Interviewer: What is the target?

Designer: A 2'-5' RNA ligase from Frondihabitans sp. PAMC 28766, or possibly one domain of it. The binder is a 91-residue minibinder. All structures and binding outcomes here are computed, not measured.

Interviewer: The target sequence is: MDEGRLLTVNATPEEVPAVVSRDLWPVHVTILGNFRVEGALEDVVADYVASLAKHTEAFTMRLGPRAQFGSDLTIPVLLAEHSMFHEMHELLSGEVTRLPGFDACEPSHWASGYRPHATLGSAVDIDDKDMLAIKWLTLASLTGNRAQRLRSIELL

The starting binder is: MDLEEIFAELEEAKDKNPEEFYDALLKILRELFDFVPENGDPDDKETKRLYRRIFFIELELRRQGRSPDGREVFDAVKDIIKEVEKKLKRR

Where do they meet?

Designer: Mainly on two helical stretches of the target, Ala40 to His55 and Glu87 to Arg98, plus the loop residues Leu99 and Pro100. The binder faces them with its second and third helices.

Interviewer: Take Gln64→Glu in the binder's third helix, where the glutamine has no steady target contact. Predicted gain, loss or no change?

Designer: A loss against the starting design. The mutant has no reliable docked position. Extra negative charge near an acidic surface might be responsible, but the contacts don't explain it.

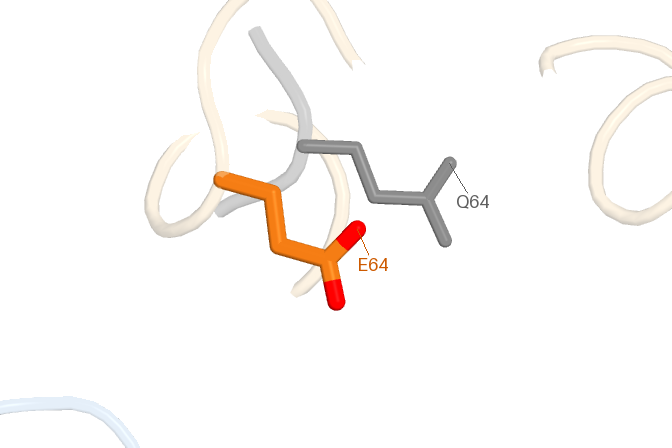
Gln64→Glu overlaid on the earlier pose, with the old side chain gray and the new one orange; target residues, blue in these close-ups, are too distant to appear. Each close-up shows one of several predicted models, with close polar atoms joined by dashes; the text goes by what most predictions agree on, which may be fewer bonds.

Interviewer: Binder Lys48, in the third helix, hydrogen-bonds to the backbone of target Ala40, rests against Leu41 and Val44, and forms a salt bridge with Asp43. Where does Lys48→His stand in predicted binding?

Designer: Behind the starting design, with no dependable pose. Histidine is shorter and mostly uncharged, so it probably cannot replace lysine's reach and charge.

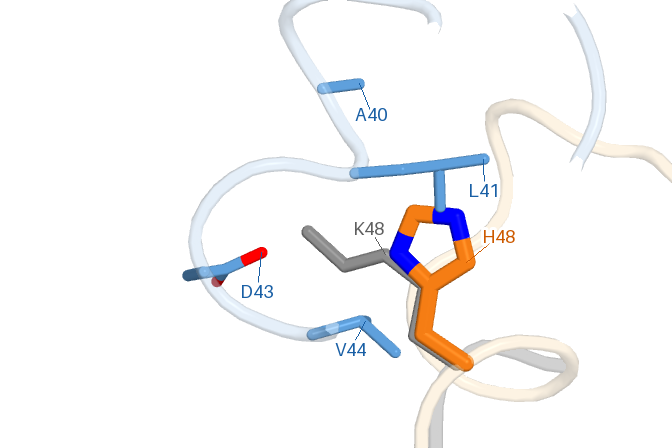
Lys48→His overlaid on the earlier pose, beside target Ala40, Leu41, Asp43 and Val44.

Interviewer: Further along, binder Phe55 lies against target Tyr48, Ser51 and Glu95. Tell me if Phe55→Arg compromises binding.

Designer: Yes, it is predicted to, and the docking becomes uncertain. Arginine likely brings charge into a partly greasy spot that suits a nonpolar ring.

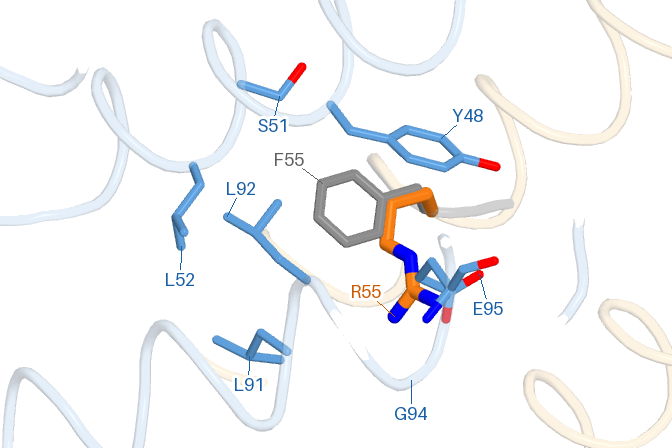
Phe55→Arg overlaid on the earlier pose, near target Tyr48, Ser51 and Glu95.

Interviewer: Binder Arg63, also in the third helix, touches target His55. Gain, loss or no change from Arg63→Tyr?

Designer: Essentially no predicted change, so it isn't kept. Tyrosine still touches His55 and hydrogen-bonds to target Glu87, while binder Pro37 reaches target Pro100. New contacts evidently need not bring an advantage.

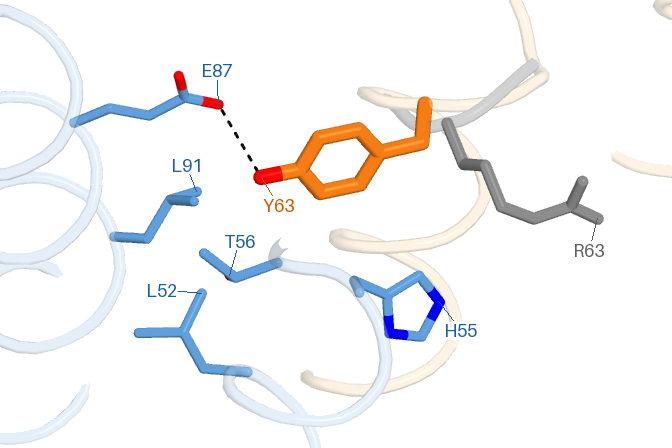
Arg63→Tyr with target His55 and Glu87.

Interviewer: In the same helix, binder Arg52 forms salt bridges with target Asp43 and Asp47 and touches Val44, while binder Glu60 hydrogen-bonds to target His55. Where does Arg52→Leu + Glu60→Lys stand?

Designer: Behind the start in the predictions, without a settled pose. Leucine cannot pair with the aspartates, a plausible cause, but the two mutations aren't separated.

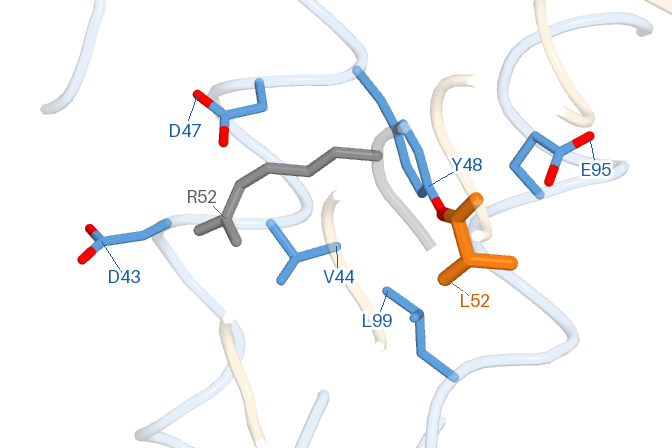
Arg52→Leu near target Asp43, Val44 and Asp47.

Interviewer: Binder Arg62, late in that helix, leans on target Leu91. Does Arg62→Asn compromise binding?

Designer: In the model, yes, and no convincing complex emerges. Asparagine may be too short to cover Leu91, and it lacks arginine's charge.

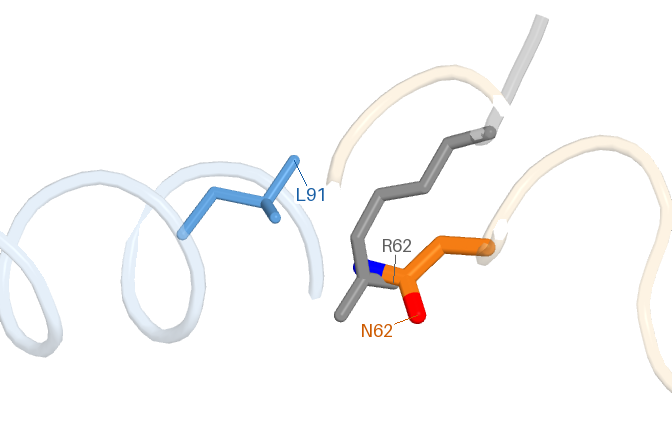
Arg62→Asn beside target Leu91.

Interviewer: Back to binder Phe55, against target Tyr48, Ser51 and Glu95. Gain, loss or no change from Phe55→Tyr?

Designer: A predicted loss, with the binder's placement unresolved. Only a hydroxyl is added, so together with the arginine mutant this suggests little tolerance for extra length or polarity.

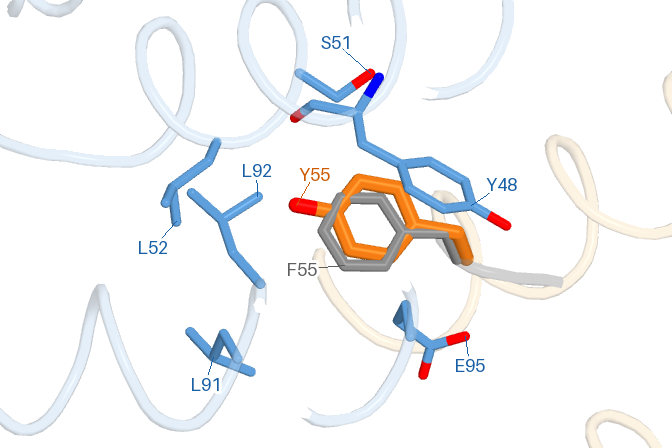
Phe55→Tyr overlaid on the earlier pose, near target Tyr48, Ser51, Leu92 and Glu95.

Interviewer: Binder Asp34, in the second helix, forms a salt bridge with target Arg98, and binder Glu60 has its hydrogen bond to target His55. Where does Asp34→Gly + Glu60→Asp stand?

Designer: It is predicted to trail the start and has no reliable pose. Glycine removes a side chain and can loosen a helix, while aspartate may fall short of His55. Either could matter.

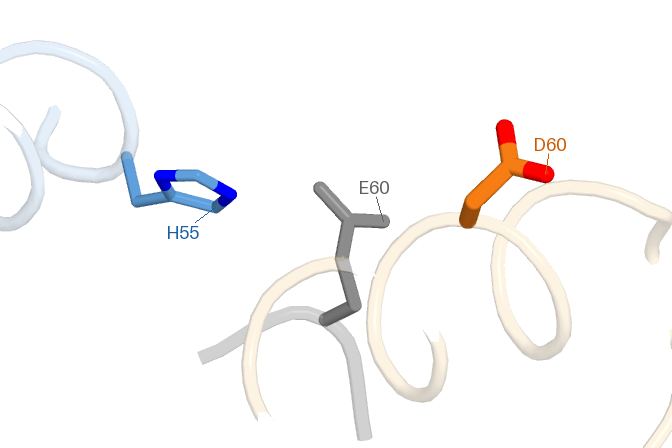
Glu60→Asp overlaid on the earlier pose, beside target His55.

Interviewer: Binder Phe33, in the second helix, rests on target Glu95. Tell me if Phe33→Leu compromises binding.

Designer: Yes, by the computation, and the docking is doubtful. Leucine may sit poorly against Glu95, though that contact alone doesn't say why.

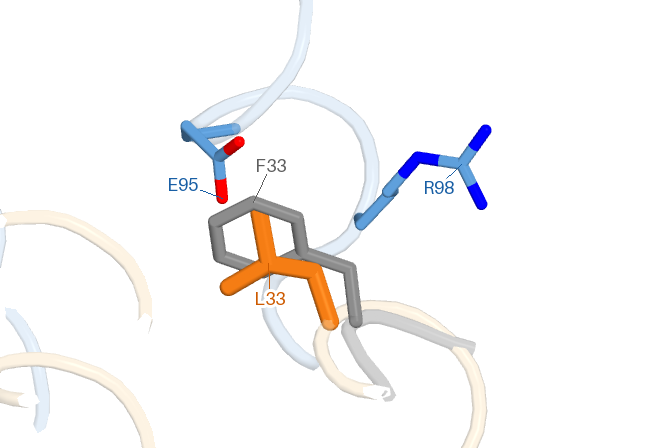
Phe33→Leu overlaid on the earlier pose, near target Glu95 and Arg98.

Interviewer: In the third helix, binder Tyr51 covers target Leu41 and Leu99, and binder Glu58 sits close to the like-charged target Glu95. Gain, loss or no change from Tyr51→Phe + Glu58→Ser?

Designer: A predicted loss, with no trustworthy pose. Removing a charge clash ought to help, so the missing tyrosine hydroxyl is a suspect, but neither mutation appears alone.

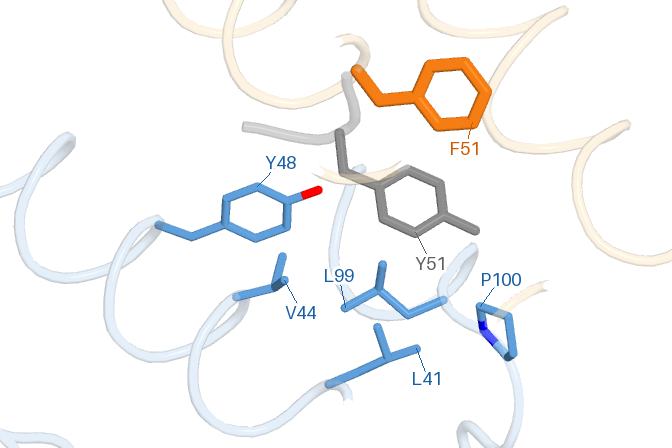
Tyr51→Phe overlaid on the earlier pose, near target Leu41, Val44, Tyr48 and Leu99.

Interviewer: Return to binder Arg62, on target Leu91. Where does Arg62→Leu stand?

Designer: Behind the start in predicted binding, with its position on the target unclear. Since both leucine and asparagine fall short, arginine's length or charge probably matters more than a simple greasy contact.

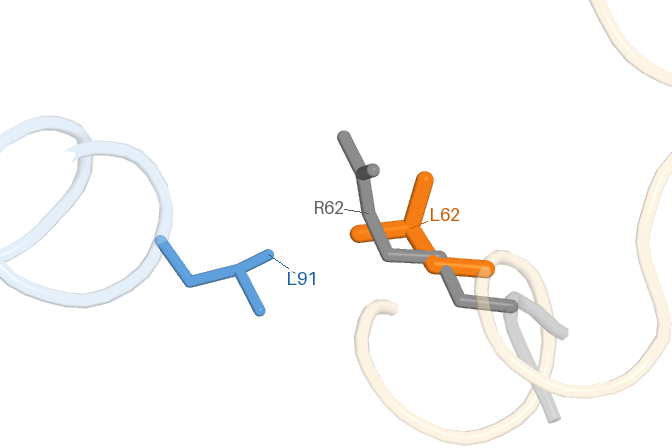
Arg62→Leu beside target Leu91.

Interviewer: Consider binder Asp34 and its salt bridge to target Arg98 again. Does Asp34→Tyr compromise binding?

Designer: No, predicted binding is about the same, and the start remains the best design so far. Tyrosine lies against Arg98 and hydrogen-bonds to it, perhaps compensating for the salt bridge. Elsewhere, binder Phe33 reaches target Arg98, binder Leu59 leaves target Leu91, and binder Asp43 is no longer near the like-charged target Glu38.

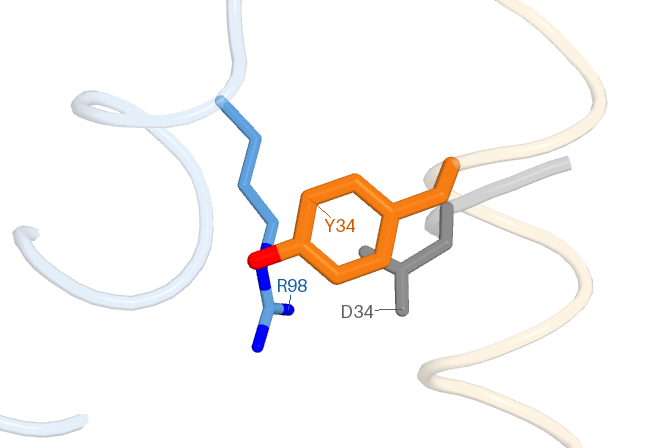
Asp34→Tyr beside target Arg98.

Interviewer: Binder Glu58 faces target Glu95, negative against negative. Gain, loss or no change from Glu58→Arg?

Designer: A large predicted gain, making this the best design so far. Arginine forms a salt bridge with Glu95, and turning repulsion into attraction is the likely reason. Binder Asp43 again sheds its clash with target Glu38. Binder Phe33 and Arg30 now touch target Arg98, although Arg30 puts positive charge beside positive.

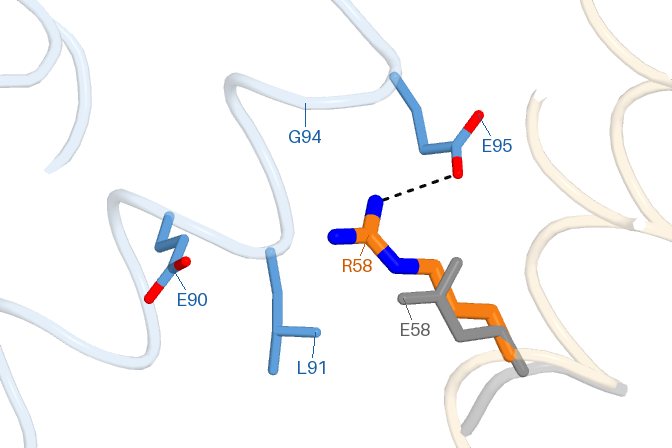
Glu58→Arg with target Leu91, Gly94 and Glu95.

Interviewer: In that design's second helix, Arg30 meets target Arg98, and Phe33 lies against target Glu95, Arg98 and Leu99. Where does Arg30→Ala + Phe33→Thr stand?

Designer: Ahead in predicted binding, so both mutations are carried forward. Alanine still touches Arg98 without repelling it. Threonine also touches Arg98, and hydrogen-bonds to Glu95, which the earlier leucine could not do. Either mutation or both may be responsible. Binder Pro37 takes over target Pro100 from binder Pro42, and binder Phe55 reaches target Leu92.

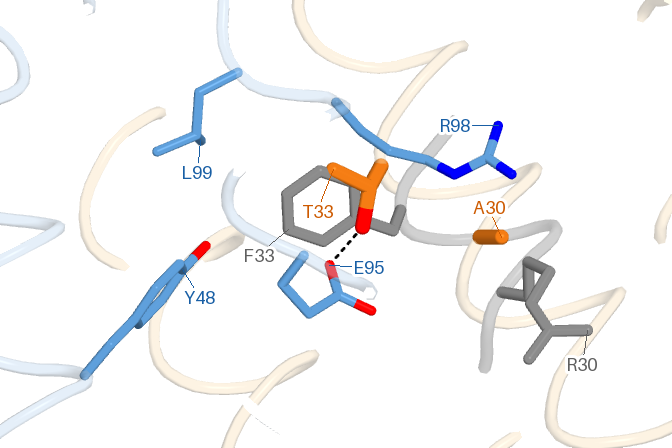
Arg30→Ala + Phe33→Thr near target Glu95, Arg98 and Leu99.

Interviewer: Binder Pro37, in the second helix, now rests on target Pro100. Tell me if adding Pro37→Ala compromises binding.

Designer: It doesn't; predicted binding is much stronger, and this becomes the best design so far. Alanine keeps the Pro100 contact, binder Thr33 settles against target Glu95, and binder Tyr51 reaches target Tyr48. Proline constrains the backbone and cannot donate a backbone hydrogen bond, so alanine may let the helix seat better.

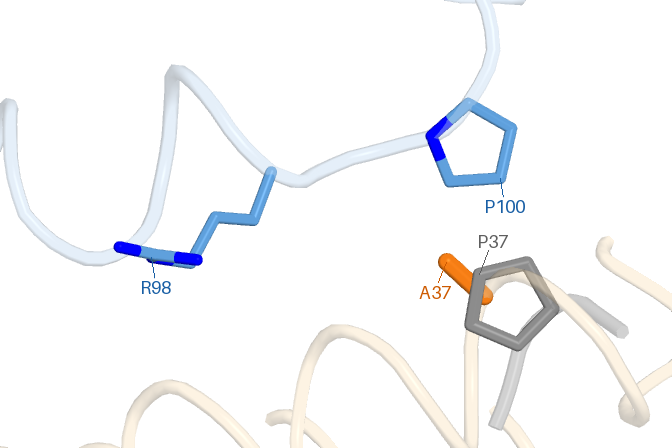
Pro37→Ala with target Arg98 and Pro100.

Interviewer: Binder Arg66, ending the third helix, and Ser67, in the following loop, have no steady target contact. Gain, loss or no change from Arg66→Pro + Ser67→Lys?

Designer: No real change is predicted, and the pair isn't kept. Neither new residue engages the target steadily, which probably explains it.

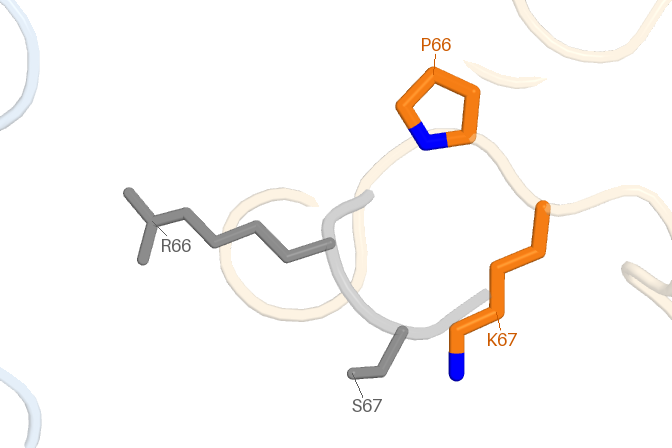
Arg66→Pro + Ser67→Lys, with the old binder overlaid on the new pose and no target residue close enough to show.

Interviewer: Which design is best overall?

Designer: The one carrying Arg30→Ala + Phe33→Thr + Pro37→Ala + Glu58→Arg. Its modelled interface is confident, and its predicted binding is far better than the start's.

Its sequence is: MDLEEIFAELEEAKDKNPEEFYDALLKILAELTDFVAENGDPDDKETKRLYRRIFFIRLELRRQGRSPDGREVFDAVKDIIKEVEKKLKRR

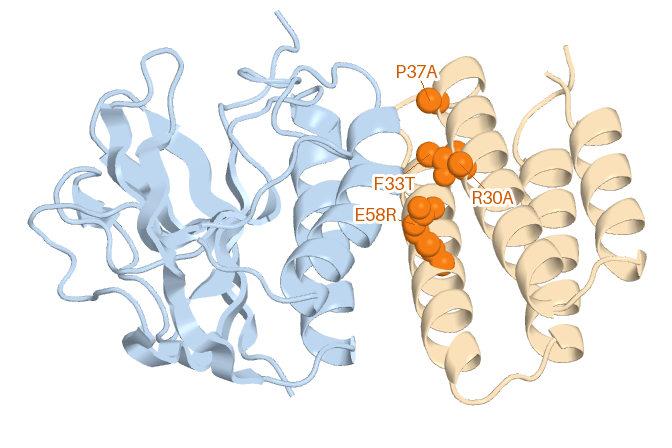
The final complex, target pale blue and binder pale orange, with side chains that differ from the start as orange spheres.

Interviewer: What does this target want from a binder?

Designer: The predictions favor a nonpolar center flanked by positive charges. Binder Phe55 and Leu59 cover the patch around target Leu52, Leu91 and Leu92, while binder Tyr51 covers target Leu41, Val44, Tyr48 and Leu99. Long, positive binder side chains meet the target's acids: Lys48 pairs with Asp43, Arg52 with Asp43 and Asp47, Arg58 with Glu95, and, in the final model, Arg62 with Glu87.

On the binder's second helix, they favor small residues, Ala30 and Thr33 as a pair and Ala37, with aspartate or tyrosine at 34 to engage target Arg98.

They disfavor like charge facing target Glu95, and possibly Arg98. They also argue against longer polar side chains at binder position 55, shorter uncharged ones at 48 or 62, leucine at 33, proline at 37 and glutamate at 64. Those losses, proline aside, come from the starting design, and whether any of these binders really binds remains unknown.